# Shaping a nanobody against a CHC2-type zinc finger protein

The target is a zinc finger CHC2-type domain-containing protein from Comamonadaceae.

Target sequence: MGNFIKEQLPDPVSFYESVGLVLQPGKKWRTTRCEFHGSSDSMRVNSDSGAFVCMAGCGAKGGDVLAYHMASNGVGFVEAAKALGAYRDDGKPHQGSAKPSPVPARALLEVAALELTICTMVLADAMNGFINDGDFDRFREATGRVIYISEVANA

Starting nanobody, numbered sequentially along the chain: QVQLVESGGGLVQAGGSLKVSCAASGRTSSIFGMAWFRQAPGKEREFVSGIDFEGVTHYADSVKGRFTISRDNTKNTVSLQMDSLKPEDTAVYYCAALLDDFGYGLGGFGGYYWGQGTQVTVSS

Computed backbone of the complex, before any changes:
């Protein structure tokens, strides 16, 4: 269903506080605990966009509160969007949409281009025999993200 | 993408000091933060210290008060000043860069870009 309504996502500060995080004072980027590995002050969150990143190396990061909900609850895009009140389910079987996706195509392409760039770098290292387990894991995540972006674009 | 080159490793006696540095090149405008990790023989790679684009620092408990991470004015070079070194600090120290690749509407975990490492050996 292509009924995602980005403007219905909760305000980032309200969202992070609602999940129990205490945001230290700051302008745009504010520090809080990382619930993904349990560190007390390693997570940076963007109060405007909802982006998050763990600086202590657990790898948790995402571009908005939807991504955070997906990661913290282990759920997919549609389920997370519904949980956050940003998805309208009209009850129809999924068909092609007559209207554009609410997620801007350019934003999706920018993320896909980044992930494909990462894949190219890992492939180059693999051809030269320099790949390690971490590189392979990042490659698998990058390819999975590209596939997921395609699903979002078609929803 | 980003290339990371560590320097400054070496042999030092316990209680001594050493400074390691990491220079980033390539698409450095995409770097959100840089960090140091270390890996001792037979152990998992572990986080040591990190610094983000705003200068916010983080330290593993095992190095707090002894190690200081800093960034130069260009924000393409980070250094780790290591004081009061102990034999258990002996490891290969890896520079890492975390990119500003936050996905729109995506959840998950991302990785660091890694340097090749520099050996730090602390003799007892």
């Amino acid at each position: 269903m292509g009924n995602f309504i980005k403007e219905q996502l909760p305000d980032p500060v309200s969202f992070y506080e609602s999940v129990g995080l205490v945001l230290q004072p700051g302008k745009k980027w504010r520090t809080t605990r990382c619930e993904f590995h349990g560190s007390s002050d390693s997570m940076r969150v963007n109060s405007d966009s909802g982006a998050f990143v763990c600086m202590a190396g657990c790898g948790a990061k995402g571009g908005d509160v939807l991504a955070y909900h997906m990661a913290s609850n282990g759920v997919g895009f549609v389920e997370a969007a519904k949980a956050l009140g940003a998805y309208r389910d009209d009850g129809k079987p999924h068909q092609g949409s007559a209207k554009p996706s609410p997620v801007p195509a350019r934003a999706l392409l920018e993320v896909a281009a980044l992930e494909l760039t990462i894949c190219t770098m890992v492939l180059a290292d693999a051809m030269n025999g320099f790949i390690n387990d971490g590189d392979f894991d990042r490659f698998r995540e990058a390819t999975g993200r590209v596939i997921y972006i395609s699903e979002v674009a078609n929803a | 993408q980003v290339q990371l080159v560590e320097s400054g490793g070496g042999l030092v006696q316990a209680g001594g000091s050493l400074k390691v540095s990491c220079a980033a090149s390539g698409r450095t405008s995409s770097i959100f933060g840089m960090a140091w990790f270390r890996q001792a023989p037979g152990k998992e790679r572990e986080f040591v210290s990190g610094i983000d684009f705003e200068g916010v620092t983080h330290y593993a408990d095992s190095v707090k008060g002894r190690f200081t991470i800093s960034r130069d004015n260009t924000k393409n070079t980070v250094s780790l000043q290591m004081d009061s070194l102990k034999p258990e600090d002996t490891a290969v120290y890896y520079c890492a860069a975390l990119l500003d690749d936050f996905g729109y509407g995506l959840g998950g975990f991302g990785g660091y870009y890694w340097g090749q490492g520099t050996q730090v050996t602390v003799s007892s």

Every structure and binding verdict here is predicted by modeling the interface, not measured.

## Step 1

Problem: The binder's Asp52 forms a salt bridge with target Arg44, Leu98 rests against target Val53 and Lys61, and Leu106 makes only light contact. What follows from Asp52 to Ile, Leu98 to Tyr and Leu106 to Ala?

Solution: The variant is far less likely to bind, by the model, and has no reliable pose. Losing the charge opposite target Arg44 is one plausible cause. The starting design remains the current lead.

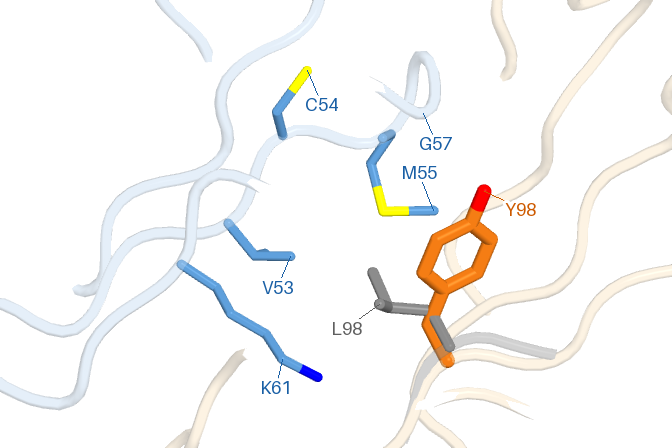
Leu98 to Tyr near target Val53, Met55 and Lys61, with the old side chain gray, the new one orange and target residues blue. The close-ups each come from a single predicted structure, whose polar contacts are dashed; some don't hold up in repeat predictions, and the text doesn't count them.

## Step 2

Problem: His58 hydrogen-bonds to the backbone of target Asp41, and Gly108 to that of target Lys61. Tyr104 has no steady partner. How do His58 to Phe, Tyr104 to Glu and Gly108 to Ser fare?

Solution: They outperform the start in silico, giving a new current lead. Both hydrogen bonds disappear as the pose shifts, but Phe58 lies against target Ser42, Arg44 and Met55, and binder Phe47 also reaches that methionine. Better nonpolar packing may outweigh the lost bonds, though no mutation is tested alone.

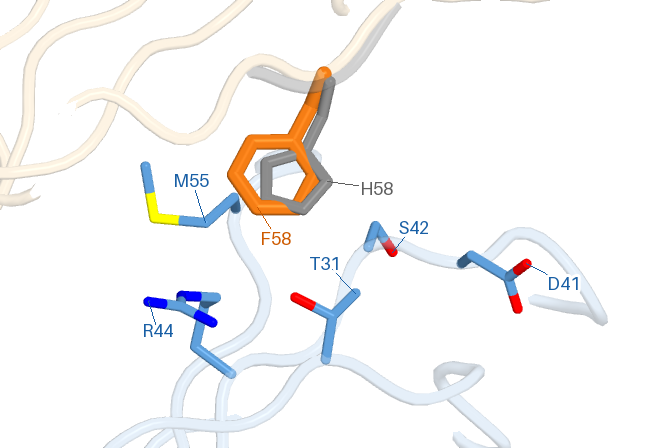
His58 to Phe beside target Asp41, Ser42, Arg44 and Met55.

## Step 3

Problem: Val56 leans on target Arg44, Phe102 sits among target Trp29, Ala51, Val53 and Lys61, and Phe109 grazes that lysine. What about Val56 to His, Phe102 to Tyr and Phe109 to Asp?

Solution: This set badly underperforms the current lead in silico. Tyr102 loses target Trp29 and Val53, His56 only brushes target Arg44 and Thr31, and Asp109 finds no partner. Lost hydrophobic contact probably contributes.

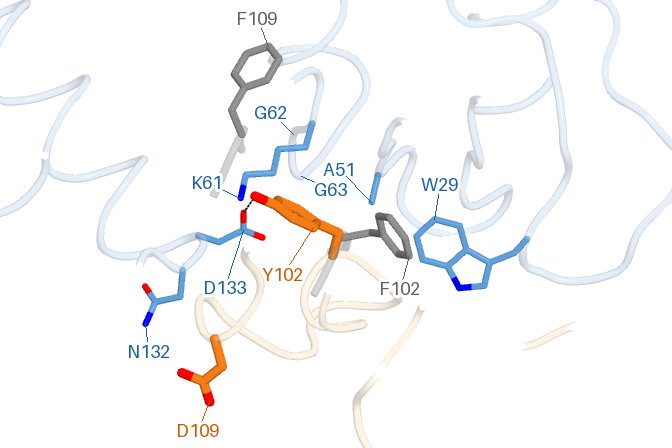
Phe102 to Tyr and Phe109 to Asp, with target Trp29, Ala51 and Lys61.

## Step 4

Problem: Phe58 covers target Ser42, Arg44 and Met55, Leu106 meets target Met121, and Ser108 skims target Gly59 and Lys61. What do Phe58 to His, Leu106 to Tyr and Ser108 to Gly do?

Solution: Binding becomes less likely, by the model. Both original hydrogen bonds return, and Tyr106 reaches target Arg138 and Arg145. Those bonds apparently cannot make up for the altered packing.

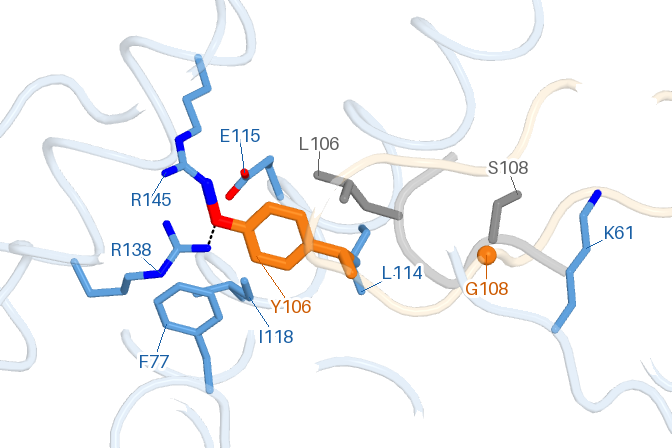
Leu106 to Tyr and Ser108 to Gly, with target Lys61, Arg138 and Arg145.

## Step 5

Problem: Phe32 nestles against target Trp29, Val53 and Met55, while Gly110 and Tyr112 make only glancing contacts. How does the design take Phe32 to Tyr, Gly110 to Asn and Tyr112 to Gln?

Solution: It underperforms in silico. Tyr32 keeps all three partners, Asn110 grazes target Lys61, and Gln112 has no steady contact. These small differences do not clearly explain the drop.

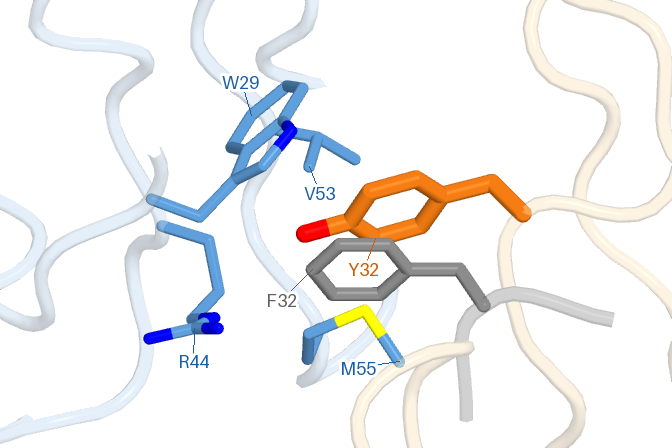
Phe32 to Tyr beside target Trp29, Val53 and Met55.

## Step 6

Problem: Phe58 contacts target Arg44, Phe102 occupies the patch around target Trp29, and Gly107 lightly meets target Lys61. What comes of Phe58 to Tyr, Phe102 to Ile and Gly107 to Ser?

Solution: The model rates the variant less likely to bind. Ile102 leaves the patch, Ser107 meets target Trp29 instead, and binder Tyr58 and Val56 lose their packing against target Arg44. A small serine is probably a poor substitute for a broad ring.

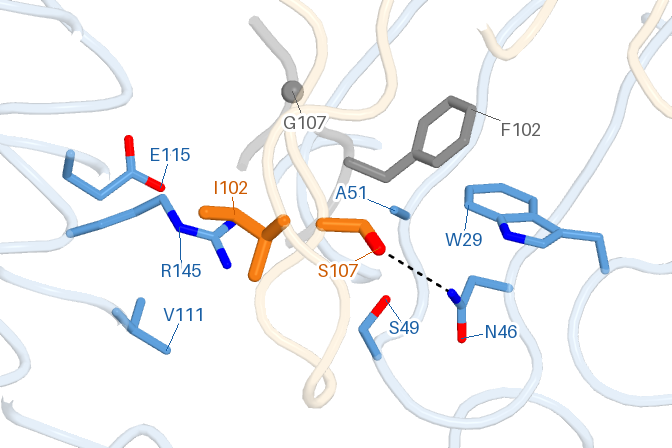
Phe102 to Ile and Gly107 to Ser, with target Trp29, Ala51 and Glu115.

## Step 7

Problem: Asp52 pairs with target Arg44, Leu106 touches target Met121, and Phe109 brushes target Lys61. Where do Asp52 to Lys, Leu106 to Phe and Phe109 to Gln leave the design?

Solution: It underperforms by a wide margin in silico, with no dependable pose. Lys52 would put a positive charge beside the target's arginine, so repulsion is a reasonable suspect.

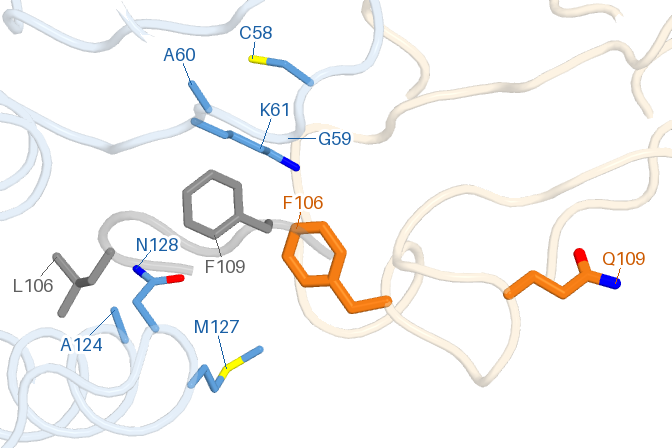
Leu106 to Phe and Phe109 to Gln, with target Lys61, Ala124 and Met127.

## Step 8

Problem: Val56 flanks target Arg44, Phe102 lies against target Trp29 and Val53, and Gly111 just reaches target Lys61. What happens with Val56 to Asp, Phe102 to Ile and Gly111 to Ile?

Solution: Binding is much less likely, by the model, which cannot place the nanobody with confidence. Removing the ring at 102 may again be costly, and bulk at 111 could strain the CDR3 loop.

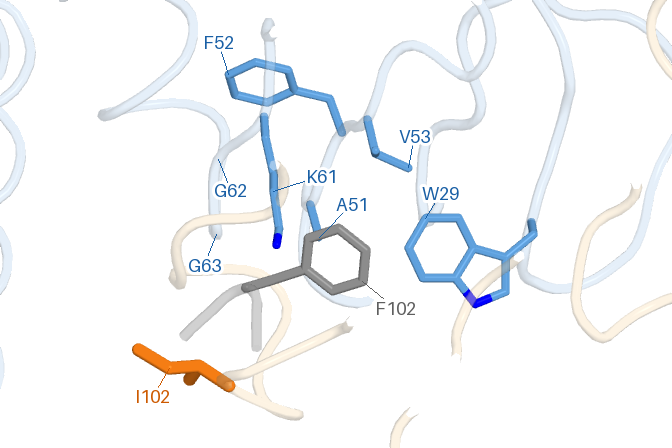
Phe102 to Ile among target Trp29, Ala51, Val53 and Lys61.

## Step 9

Problem: Ile51 grazes target Met55, Glu54 forms a salt bridge with target Arg44, and Gly105 has no steady contact. What is the effect of Ile51 to Val, Glu54 to Gln and Gly105 to Tyr?

Solution: The trio underperforms in silico. Val51 keeps its light contact and Tyr105 finds target Val103, but Gln54 offers the arginine only a hydrogen bond. The missing negative charge may account for the decline.

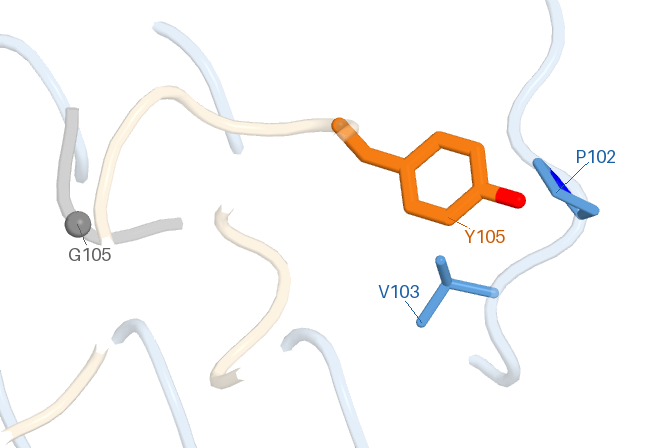
Gly105 to Tyr beside target Pro102 and Val103.

## Step 10

Problem: Phe58 rests on target Arg44 and Met55, Leu98 on target Val53 and Met55, and Glu104 lacks a steady partner. How do Phe58 to Tyr, Leu98 to Asn and Glu104 to Tyr compare?

Solution: In silico, they fall far short of the current lead. Asn98 trades nonpolar packing for a hydrogen bond to target Lys61. As in step 6, binder Tyr58 and Val56 lose their packing against target Arg44, suggesting that the added hydroxyl fits poorly.

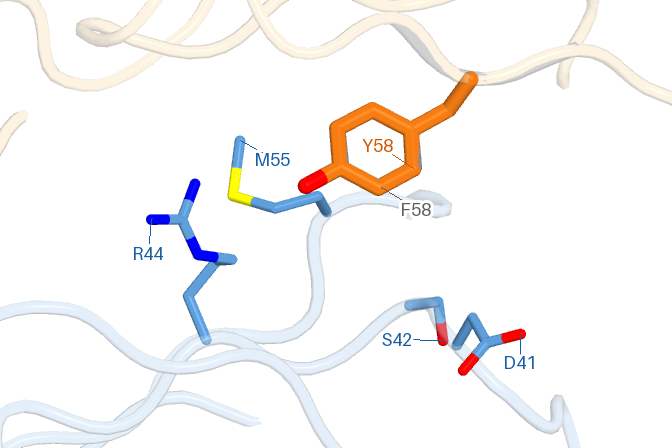
Phe58 to Tyr beside target Ser42, Arg44 and Met55.

## Step 11

Problem: Phe53 presses against target Trp29, Leu98 against target Val53 and Met55, and Phe109 skims target Lys61. What results from Phe53 to Leu, Leu98 to Tyr and Phe109 to Leu?

Solution: This design is less likely to bind, by the model. Leu53 loses the tryptophan, Tyr98 keeps only the methionine, and Leu109 stays peripheral. Leucine at 53 may lack the reach and flat face of a ring.

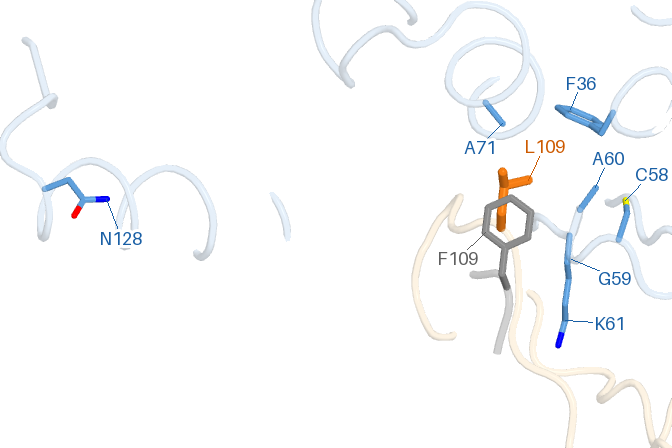
Phe109 to Leu near target Gly59, Ala60 and Lys61.

## Step 12

Problem: Phe58 covers target Met55, Phe102 meets target Trp29, and Tyr112 brushes target Cys54 and Gly57. What about Phe58 to Glu, Phe102 to Leu and Tyr112 to Gln?

Solution: The variant underperforms heavily in silico, and no trustworthy pose emerges. Removing three rings, two of them well packed, probably strips away too much nonpolar surface.

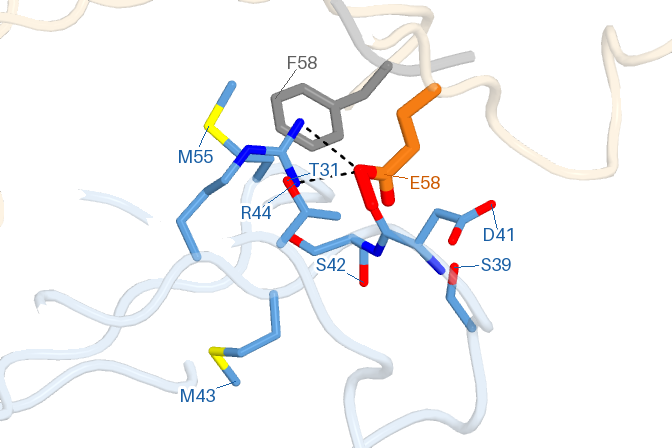
Phe58 to Glu near target Asp41, Arg44 and Met55.

## Step 13

Problem: Phe32 and Phe53 share target Trp29, while Tyr112 lightly meets target Cys54 and Gly57. How do Phe32 to Arg, Phe53 to Ile and Tyr112 to Ala play out?

Solution: By the model, binding is far less likely and the pose is uncertain. The target's tryptophan would lose two aromatic neighbors, and Arg32 would bring charge onto a hydrophobic patch. Either could hurt.

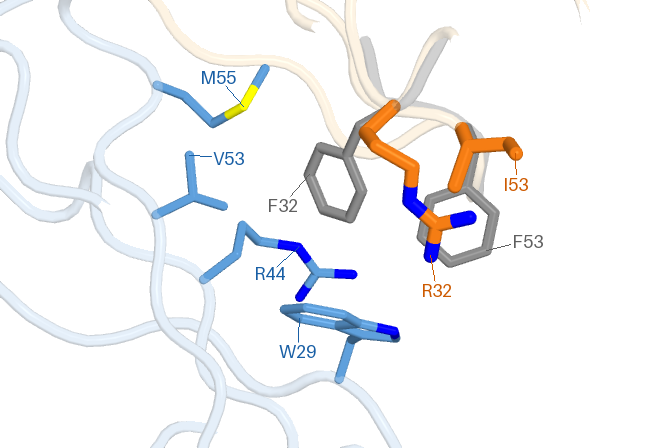
Phe32 to Arg and Phe53 to Ile, with target Trp29, Arg44, Val53 and Met55.

## Step 14

Problem: Leu98 contacts target Val53 and Met55. The backbone of Leu99 hydrogen-bonds to target Lys61, which Ser108 grazes. What do Leu98 to Trp, Leu99 to Phe and Ser108 to Asp bring?

Solution: They underperform sharply in silico. Trp98 retains only the methionine, Phe99 loses the hydrogen bond, and Asp108 forms no salt bridge with the lysine. Two larger side chains may push the loop out of place.

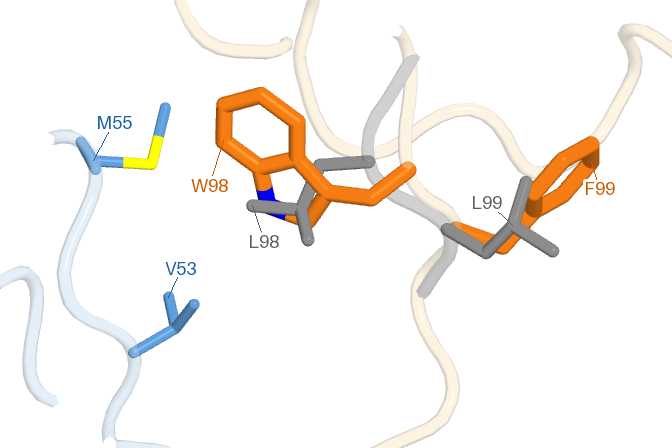
Leu98 to Trp and Leu99 to Phe, with target Val53 and Met55.

## Step 15

Problem: Leu98 sits on target Val53 and Met55, Leu106 on target Met121, and Phe109 brushes target Lys61. What follows from Leu98 to Ile, Leu106 to Arg and Phe109 to Gln?

Solution: The variant is about as likely to bind, by the model, so the step 2 design remains the current lead. Ile98 keeps the methionine, Arg106 meets target Phe77, and Gln109 stays peripheral. Binder Tyr112 gains hydrogen bonds to the backbone of target Cys54 and Gly57, perhaps offsetting lost packing.

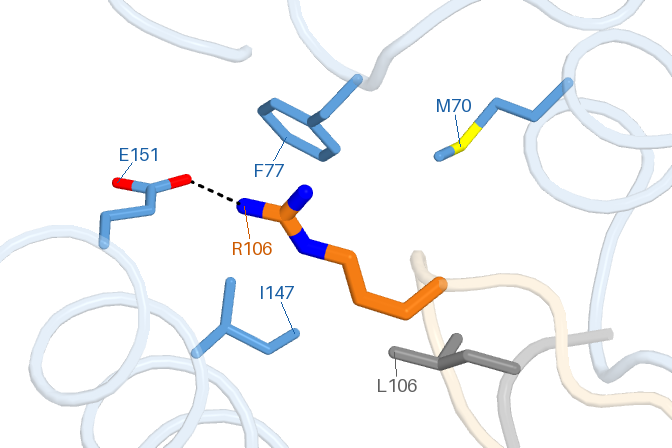
Leu106 to Arg near target Met70, Phe77 and Glu151.

## Step 16

Problem: Phe32 and Phe58 both lie against target Met55, and Phe109 skims target Lys61. How does the design respond to Phe32 to Val, Phe58 to Asn and Phe109 to Thr?

Solution: It greatly underperforms in silico, without a convincing pose. The smaller side chains at 32 and 58 probably leave the methionine and its neighbors poorly covered.

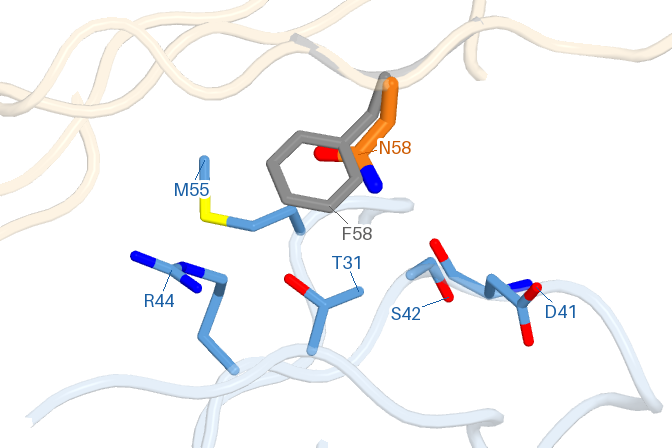
Phe58 to Asn beside target Ser42, Arg44 and Met55.

## Step 17

Problem: Phe32 contacts target Trp29, Val53 and Met55, while Gly103 and Gly107 both graze target Gly63. What comes of Phe32 to Tyr, Gly103 to Pro and Gly107 to Ile?

Solution: The variant outperforms the current lead in silico and replaces it. Tyr32 keeps the same partners, Pro103 adds a light touch on target Leu114, and Ile107 one on target Arg138. These contacts explain little, and Tyr32 also appears in the losing set of step 5. Replacing two flexible glycines may steady CDR3, but that is an inference.

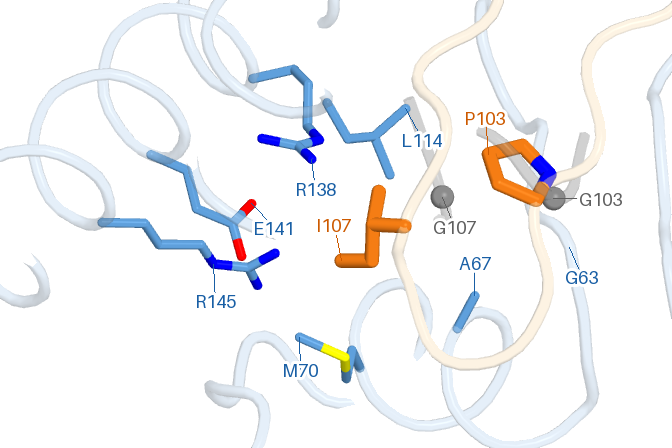
Gly107 to Ile and Gly103 to Pro, with target Gly63, Ala67, Leu114 and Arg138.

## Step 18

Problem: Tyr32 rests on target Trp29, Val53 and Met55, Pro103 brushes target Gly63 and Leu114, and Gly111 skims target Met121 and Asp125. What happens with Tyr32 to Ile, Pro103 to Phe and Gly111 to Ser?

Solution: The model finds binding far less likely and gives no reliable pose. Every variant without a ring at 32 fares this way, suggesting that the ring matters, though losing the proline may contribute.

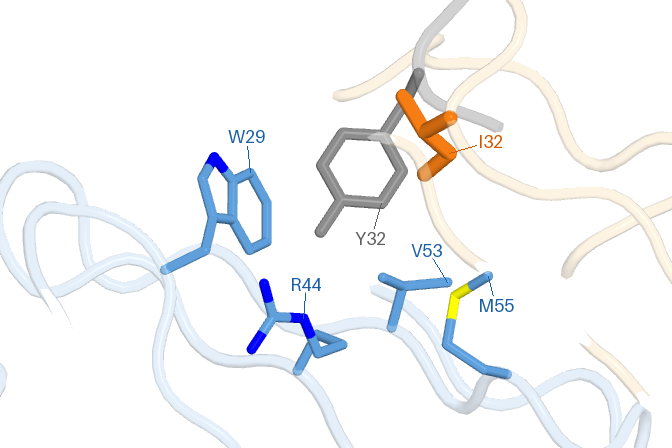
Tyr32 to Ile beside target Trp29, Val53 and Met55.

## What this target wants from a binder

The best design comes from step 17 and far outperforms the start in silico, with a moderately confident predicted interface. It carries Phe32 to Tyr, His58 to Phe, Gly103 to Pro, Tyr104 to Glu, Gly107 to Ile and Gly108 to Ser.

Final sequence: QVQLVESGGGLVQAGGSLKVSCAASGRTSSIYGMAWFRQAPGKEREFVSGIDFEGVTFYADSVKGRFTISRDNTKNTVSLQMDSLKPEDTAVYYCAALLDDFPEGLISFGGYYWGQGTQVTVSS

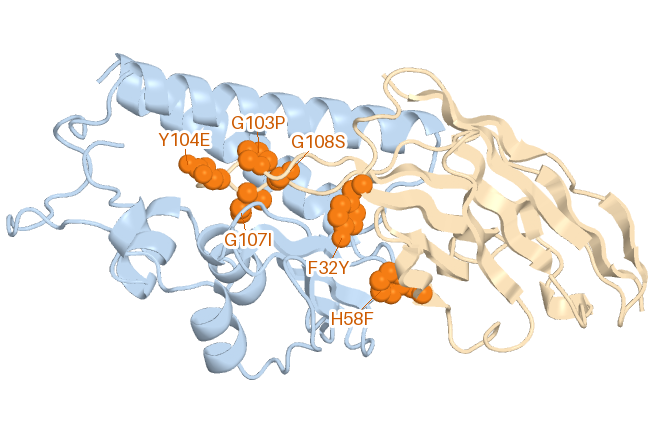
The final complex, with the target pale blue, the binder pale orange and side chains that differ from the start as orange spheres.

The predictions favor aromatic cover for the hydrophobic patch of target Trp29, Val53 and Met55. On the binder, that means Phe or Tyr at 32 and Phe at 53, 58 and 102, supported by a medium-sized aliphatic residue at 98.

They also favor complementary charges around that patch. Binder Asp52 and Glu54 pair with target Arg44, binder Asp101 with target Lys61 and, in the final pose, binder Glu104 with target Lys6. Pro103 and Ile107 may help shape the binder's CDR3, while positions 106 and 109 appear more tolerant.

Because mutations come in threes, individual effects remain inferred. Still, the predictions argue against removing the central rings, adding a hydroxyl at 58 or 102, placing a bulky ring or a polar residue at 98, and neutralizing or reversing the acids that face target Arg44.